# A minibinder against CbpM

The target is CbpM, a chaperone modulatory protein from Paracoccus. Its site is a mostly helical surface, with a strip of hydrophobic side chains bordered by charged ones.

Target sequence: MADYTAEDLIAVIDDLTDARLTHYIRIRAVQPMISAQGTRFREVDRARVELLCNLSDCYGLDDDALSLVMSLLDEMHGLRGEVQALMQALAREPDDARRRISARIREVRTPDGSPDRH

The starting binder has 68 residues and meets this strip mainly through its first two helices.

Starting sequence: DDDDDDELVEKFKKLKKLAKGKSKKNKPALKFILDFLEDIVDDYGPFFSPSTLKLVYSVIDAIEKKLQ

The predicted pose of the binder on its target:
Amino acid sequence: MADYTAEDLIAVIDDLTDARLTHYIRIRAVQPMISAQGTRFREVDRARVELLCNLSDCYGLDDDALSLVMSLLDEMHGLRGEVQALMQALAREPDDARRRISARIREVRTPDGSPDRH
Amino acid sequence: DDDDDDELVEKFKKLKKLAKGKSKKNKPALKFILDFLEDIVDDYGPFFSPSTLKLVYSVIDAIEKKLQ
């Protein structure tokens, strides 16, 4: 299975240096795999480091902002998976039942149905 | 899933505090975060509780005031 070393990432990602990569690991914006042969990065880790460089360079996000944005992306990815699983389950129902279930889900989430409403 | 919702709320609260602490010289970062939050509302708004959605809009409002 092909994985990236730190040297591989530095070679393929523009503007990435060893110091930058070490920094992203230190602030836990990326978590490499640790093995007997050293640190290893999967393709998803490479994509994550490339994004971190882009956010830093193009938008000037500092460490706190980078960590928080990446953490929120992880939460949204988990939520997307849950929604996709629900949509796949609904797709196995007849169209009429699927429309009714979707409408009921929206009704449950209205302000009138919320216990937090004053 | 409730545990994920609680952690999500905590992260939005932290983001609000972070945005309120940024100066106007951080405008590119604040603009990115604003666009990011607007995308979250567009994609996930119907799936948030009313209180969570209200919190996200309060973060958006705080950032917009900084960008004025």

All structures and binding effects here are computed predictions, not experimental findings. Each variant is made from and compared with the parent, the best design so far, and every swap is in the binder.

## The second helix

The first variant has tyrosine in place of Phe32, which nestles among the target's Leu55, Tyr59, Leu61 and Val69, and glutamine in place of Pro46, whose backbone hydrogen-bonds to target Arg109. Following these swaps, the target is predicted to be bound far worse than by the parent. No reliable pose emerges. A hydroxyl may be costly to bury in that greasy pocket, though losing the proline could also matter.

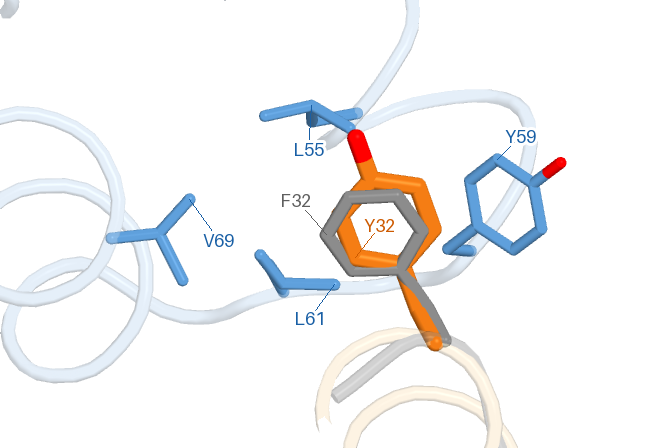
Tyrosine (orange) in place of Phe32 (gray), overlaid on the parent's pose, with target Leu55, Tyr59, Leu61 and Val69 in blue. Each close-up shows one of several predicted models, with close polar atoms joined by dashes; only those that persist from model to model count as bonds in the text.

Tyrosine in place of Phe32 next comes with threonine in place of Lys11, a first-helix residue that lies against target Leu68 and Leu72, hydrogen-bonds to Ser71 and pairs with Glu75. Bearing these swaps, the binder is expected to bind far less strongly. Again it cannot be placed with confidence. Suspicion falls on the shared tyrosine, although neither variant isolates it.

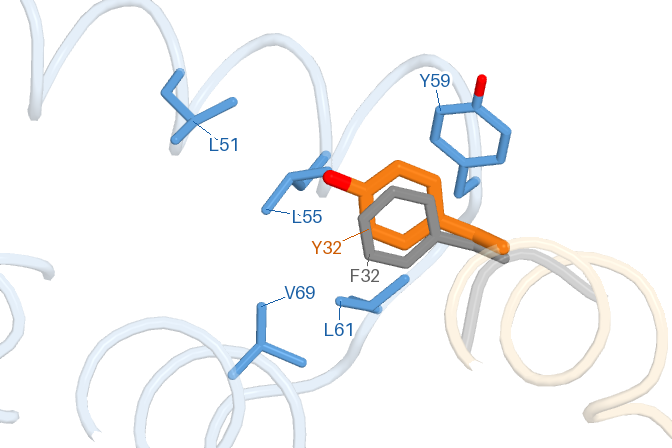
Tyrosine in place of Phe32, superposed on the parent's pose among target Leu51, Leu55, Tyr59, Leu61 and Val69.

Further along, glutamate goes in place of Asp43, which just grazes target Arg80, and phenylalanine in place of Tyr44. The tyrosine rests on target Met76, Leu79 and Arg80, hydrogen-bonding to Arg80 and the Met76 backbone. This pair improves predicted affinity, and the variant becomes the parent. Glu43 forms a salt bridge with target Arg80, probably thanks to its longer reach. Phe44 keeps the packing without the hydrogen bonds, suggesting that the ring matters more than the hydroxyl.

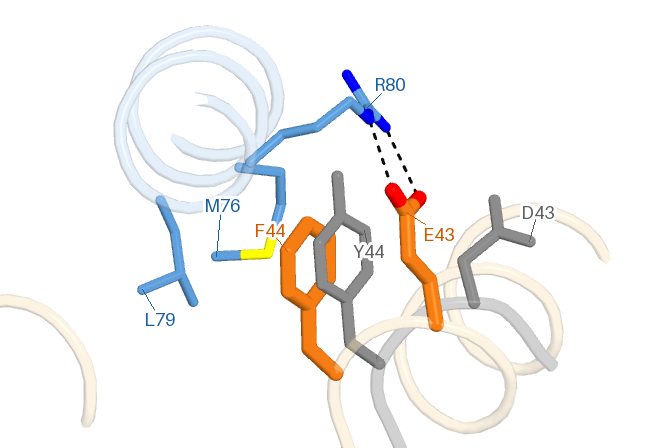
Phenylalanine in place of Tyr44 and glutamate in place of Asp43, beside target Met76, Leu79 and Arg80.

## Around the target's Tyr59

Now lysine stands in place of Pro28, which leans on target Tyr59, and alanine in place of Phe32, the ring in the adjoining pocket. The model says these swaps greatly weaken the interface. There is no dependable pose to inspect, but alanine would presumably leave most of the pocket empty.

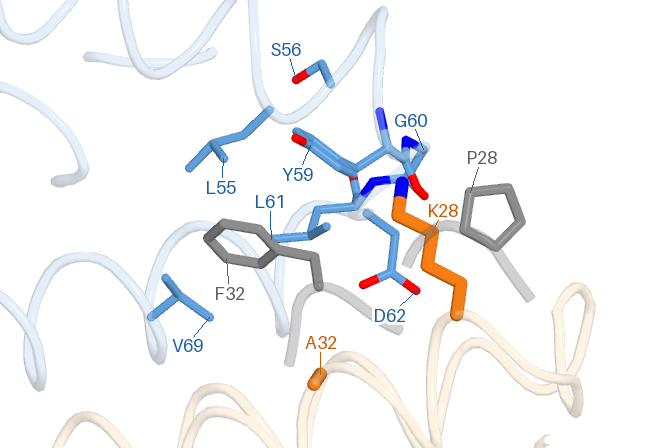
Alanine in place of Phe32 and lysine in place of Pro28, on the parent's pose with target Leu55, Ser56, Tyr59, Gly60, Leu61, Asp62 and Val69.

Glutamine in place of Pro28 is then paired with leucine in place of Ala29, which touches target Leu61 and shares a backbone-to-backbone hydrogen bond with Tyr59. For this pair, the model expects binding to fall sharply. The placement becomes uncertain. Leucine may fit awkwardly where the backbones meet, or the proline may be needed to shape this end of the helix.

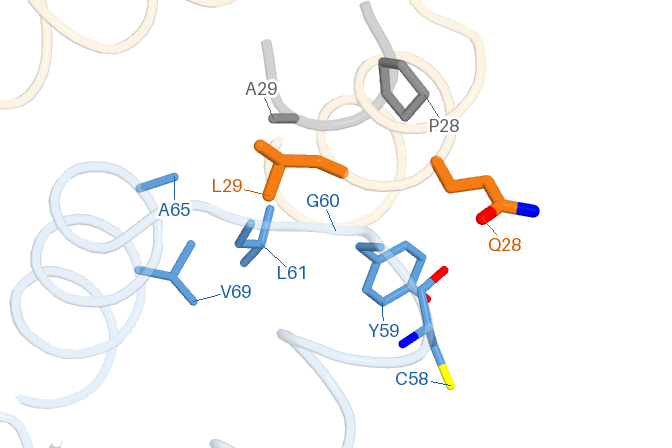
Leucine in place of Ala29 and glutamine in place of Pro28, near target Cys58, Tyr59, Gly60, Leu61, Ala65 and Val69.

## The middle of the strip

On the first helix, glutamine goes in place of Lys14, which contacts target Leu68, and isoleucine in place of Leu18, which covers target Asp64 and Ala65. Following these swaps, the target is predicted to be held far more weakly. Gln14 keeps its contact and Phe44 picks up target Val83, but Ile18 only brushes target Asp64 and Leu68. Branching nearer the backbone may spoil the fit that leucine makes.

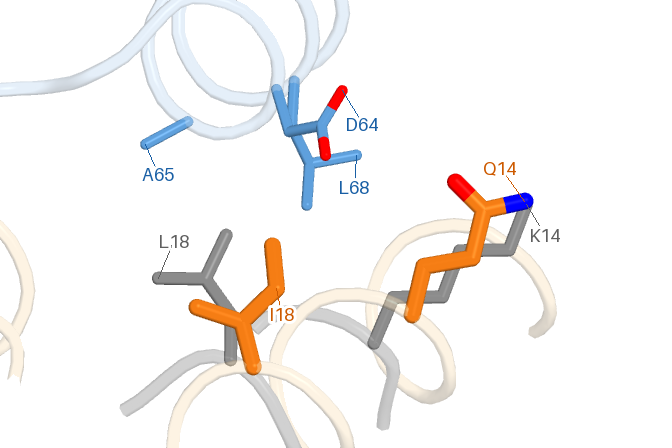
Isoleucine in place of Leu18 and glutamine in place of Lys14, facing target Asp64, Ala65 and Leu68.

Another variant has tyrosine in place of Phe36, which sits on target Val69, Leu72 and Leu73, and leucine in place of Phe44, over target Met76, Leu79 and Arg80. Bearing both, the binder is computed to bind much less strongly. No trustworthy pose results. Plausibly one swap brings a polar group onto a hydrophobic surface while the other shrinks the packing area.

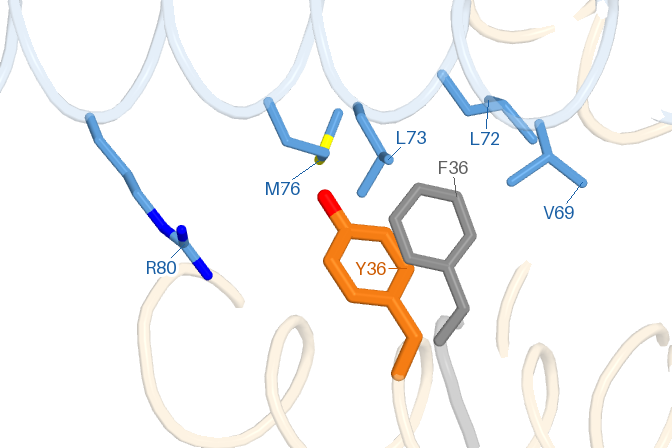
Tyrosine in place of Phe36, with target Val69, Leu72, Leu73, Met76 and Arg80.

Next come glycine in place of Lys14, beside target Leu68, and valine in place of Ile40, against target Met76. Together they weaken predicted affinity severely. The model settles on no clear arrangement; glycine could loosen the first helix, and valine may fall short of the methionine.

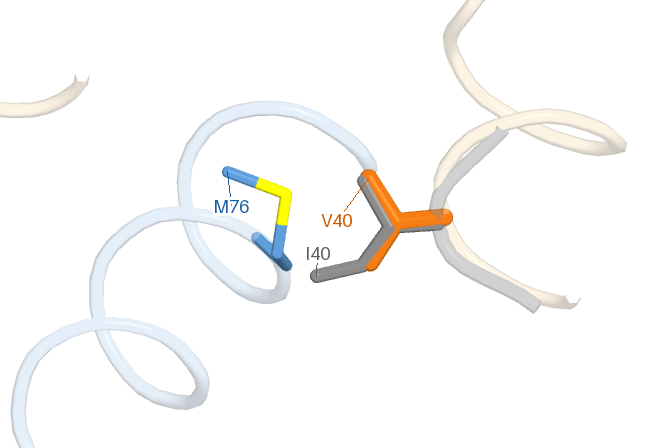
Valine in place of Ile40, laid onto the parent's pose by target Met76.

Valine in place of Ile40 also appears with histidine in place of Phe36, the ring over target Val69, Leu72 and Leu73. The model says the interface becomes much weaker. The pose is again unreliable. Histidine is smaller and more polar than phenylalanine, probably a poor match for aliphatic neighbours, but the valine may contribute too.

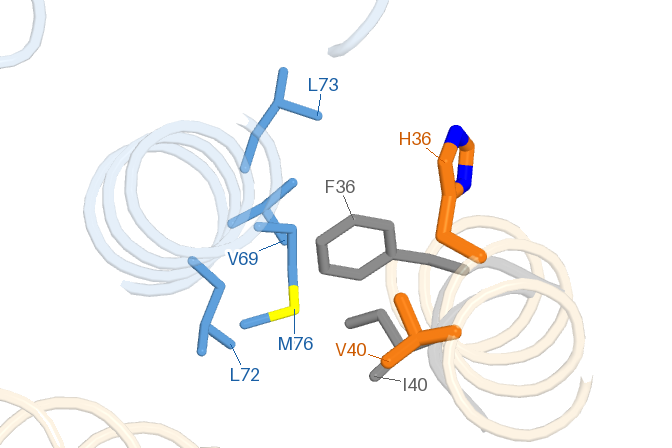
Histidine in place of Phe36 and valine in place of Ile40, on the parent's pose with target Val69, Leu72, Leu73 and Met76.

## The two ends of the strip

Here lysine goes in place of Leu18, next to target Asp64 and Ala65, and glutamine in place of Glu43, the partner of target Arg80. For these swaps, the model expects binding to drop steeply. It offers no convincing complex. Neutral glutamine cannot form the salt bridge, and lysine, despite the acids nearby, may not replace leucine's packing.

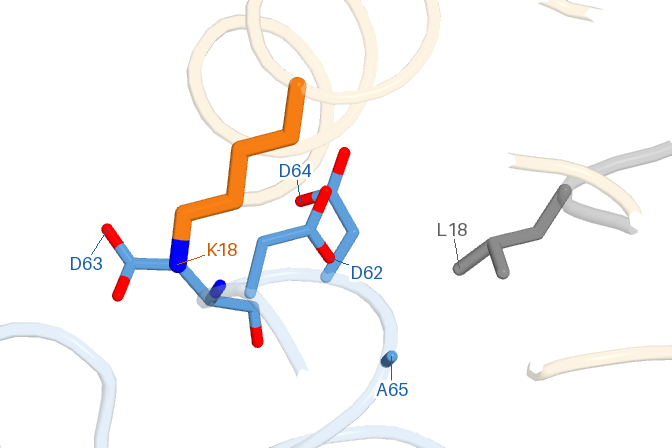
Lysine in place of Leu18, overlaid on the parent's pose near target Asp62, Asp63, Asp64 and Ala65.

Histidine in place of Phe32 and methionine in place of Glu43 alter both the pocket by target Tyr59 and the link to target Arg80. With these swaps, the binder is predicted to bind far less strongly. Its position is unresolved, though a polar ring in the pocket and a missing charge are both plausible costs.

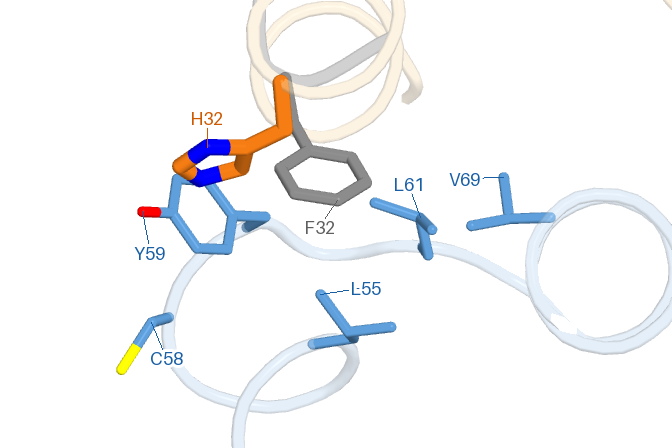
Histidine in place of Phe32, on the parent's pose among target Leu55, Cys58, Tyr59, Leu61 and Val69.

Tyrosine then returns in place of Phe44, over target Met76, Leu79 and Arg80, with methionine in place of Phe48, a loop residue skimming target Met76 and Leu79. This combination greatly weakens modelled affinity, leaving no credible pose. The starting binder accommodates Tyr44, which hints that Phe48 matters, although its light contacts do not explain so large a loss.

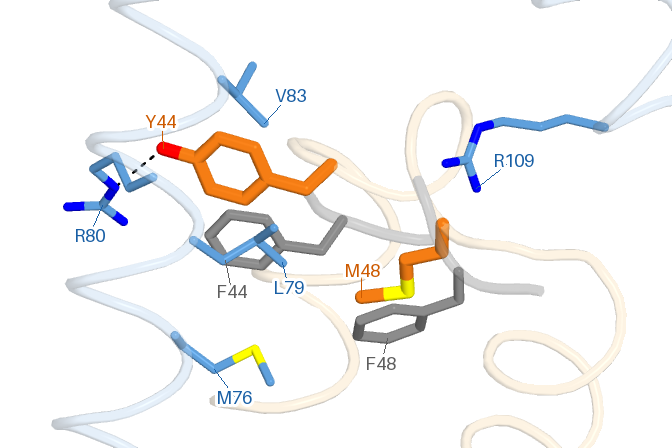
Tyrosine in place of Phe44 and methionine in place of Phe48, with target Met76, Leu79, Arg80, Val83 and Arg109.

## The first helix and the charged rim

Leucine in place of Lys11, which contacts target Leu68, Ser71, Leu72 and Glu75, comes with valine in place of the binder's own Leu55, a third-helix residue without lasting target contact. The model says the interface stays about as strong, and the parent is kept. Leu11 lies against target Ser71 and Leu72, Leu18 gains target Leu68, and Val55 remains uninvolved. Hydrophobic packing may offset the lysine's lost hydrogen bond and salt bridge.

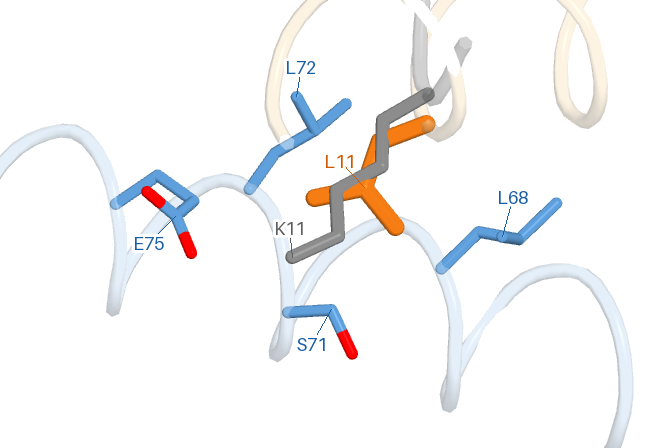
Leucine in place of Lys11, opposite target Leu68, Ser71, Leu72 and Glu75.

Valine goes in place of Leu15, which presses on target Leu68, and tyrosine in place of Glu43, paired with target Arg80. For this variant, the model expects binding to fall a long way. Without a secure pose, I can only infer that shorter reach at one site and lost charge at the other are responsible.

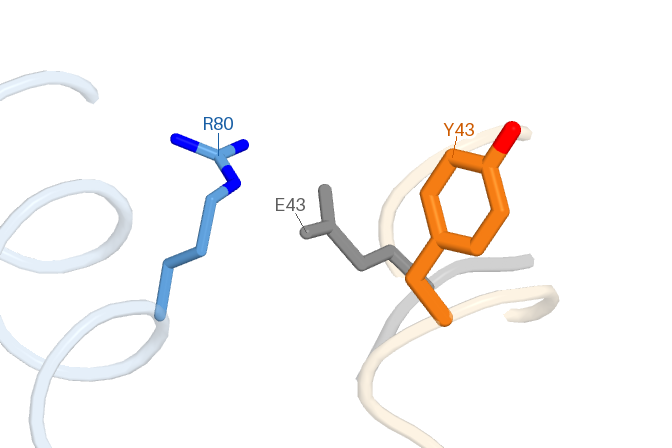
Tyrosine in place of Glu43, superposed on the parent's pose beside target Arg80.

Near the amino terminus, arginine goes in place of both Asp4, which has no consistent contact in this parent, and Glu7, which sits near the like-charged target Glu75. Following these swaps, the target is predicted to be bound better, and this becomes the parent. Arg4 forms salt bridges with target Glu75 and Glu82, hydrogen-bonds to the Glu75 backbone and lies along Gly78 and Leu79. Arg7 also touches and pairs with target Glu75. Turning repulsion into attraction is the likely gain, even though Lys11 loses target Leu68 and Asp1 now approaches the acidic target Glu82.

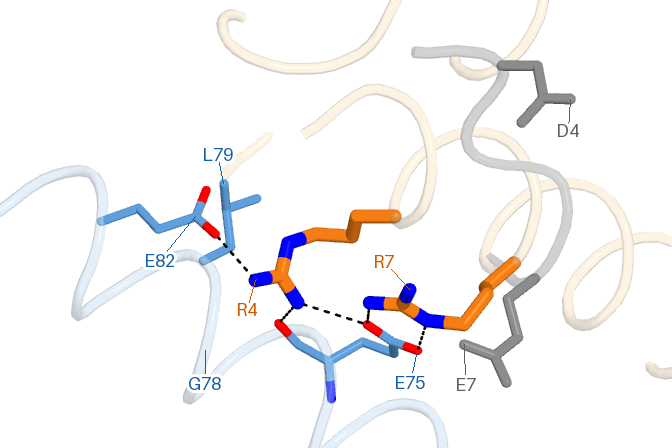
Arginines in place of Asp4 and Glu7, with the old binder laid onto the new pose by target Glu75, Gly78, Leu79 and Glu82.

On the second helix, lysine goes in place of Ala29, which contacts target Tyr59 and Leu61, and aspartate in place of Glu43, still paired with target Arg80. Bearing these swaps, the binder is expected to bind less strongly. Lys29 preserves the backbone hydrogen bond and packing, so a long side chain can fit here. Asp43 loses the salt bridge, probably because it is too short. Elsewhere Lys22 loses its bridge to target Asp62, while Lys11 regains target Leu68.

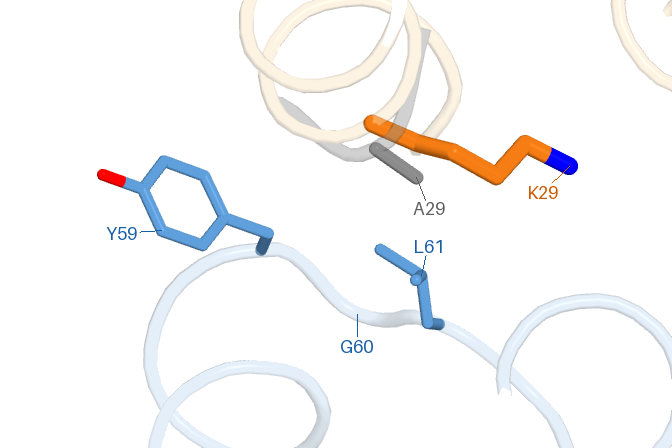
Lysine in place of Ala29, alongside target Tyr59, Gly60 and Leu61.

## The whole interface

The best design carries Arg4, Arg7, Glu43 and Phe44. It is predicted to bind far better than the start, with a confidently modelled interface.

Final sequence: DDDRDDRLVEKFKKLKKLAKGKSKKNKPALKFILDFLEDIVDEFGPFFSPSTLKLVYSVIDAIEKKLQ

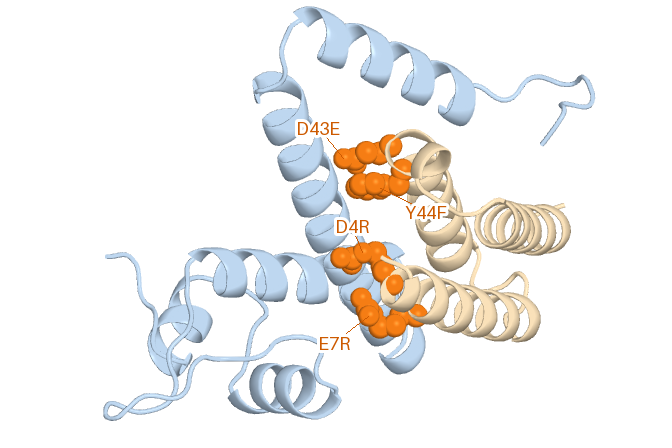
The final complex, with the target pale blue, the binder pale orange and side chains that differ from the start as orange spheres.

The predictions favor a hydrophobic centre with complementary charges at its edge, although paired swaps leave individual contributions inferred. In the binder, that means phenylalanines at 32, 36 and 44 along the target's strip, supported by Leu15, Leu18, Ile40 and Phe48, with Pro28 against target Tyr59. At the rim, they favor long charged side chains: glutamate at 43 for target Arg80, and arginines at 4 and 7 for the acidic patch of target Glu75 and Glu82. Binder position 11 appears to accept lysine or leucine.

They argue against polar rings at binder positions 32 and 36, against shrinking or reshaping the hydrophobic side chains, against shortening or neutralizing Glu43, and against acids facing the target's glutamates.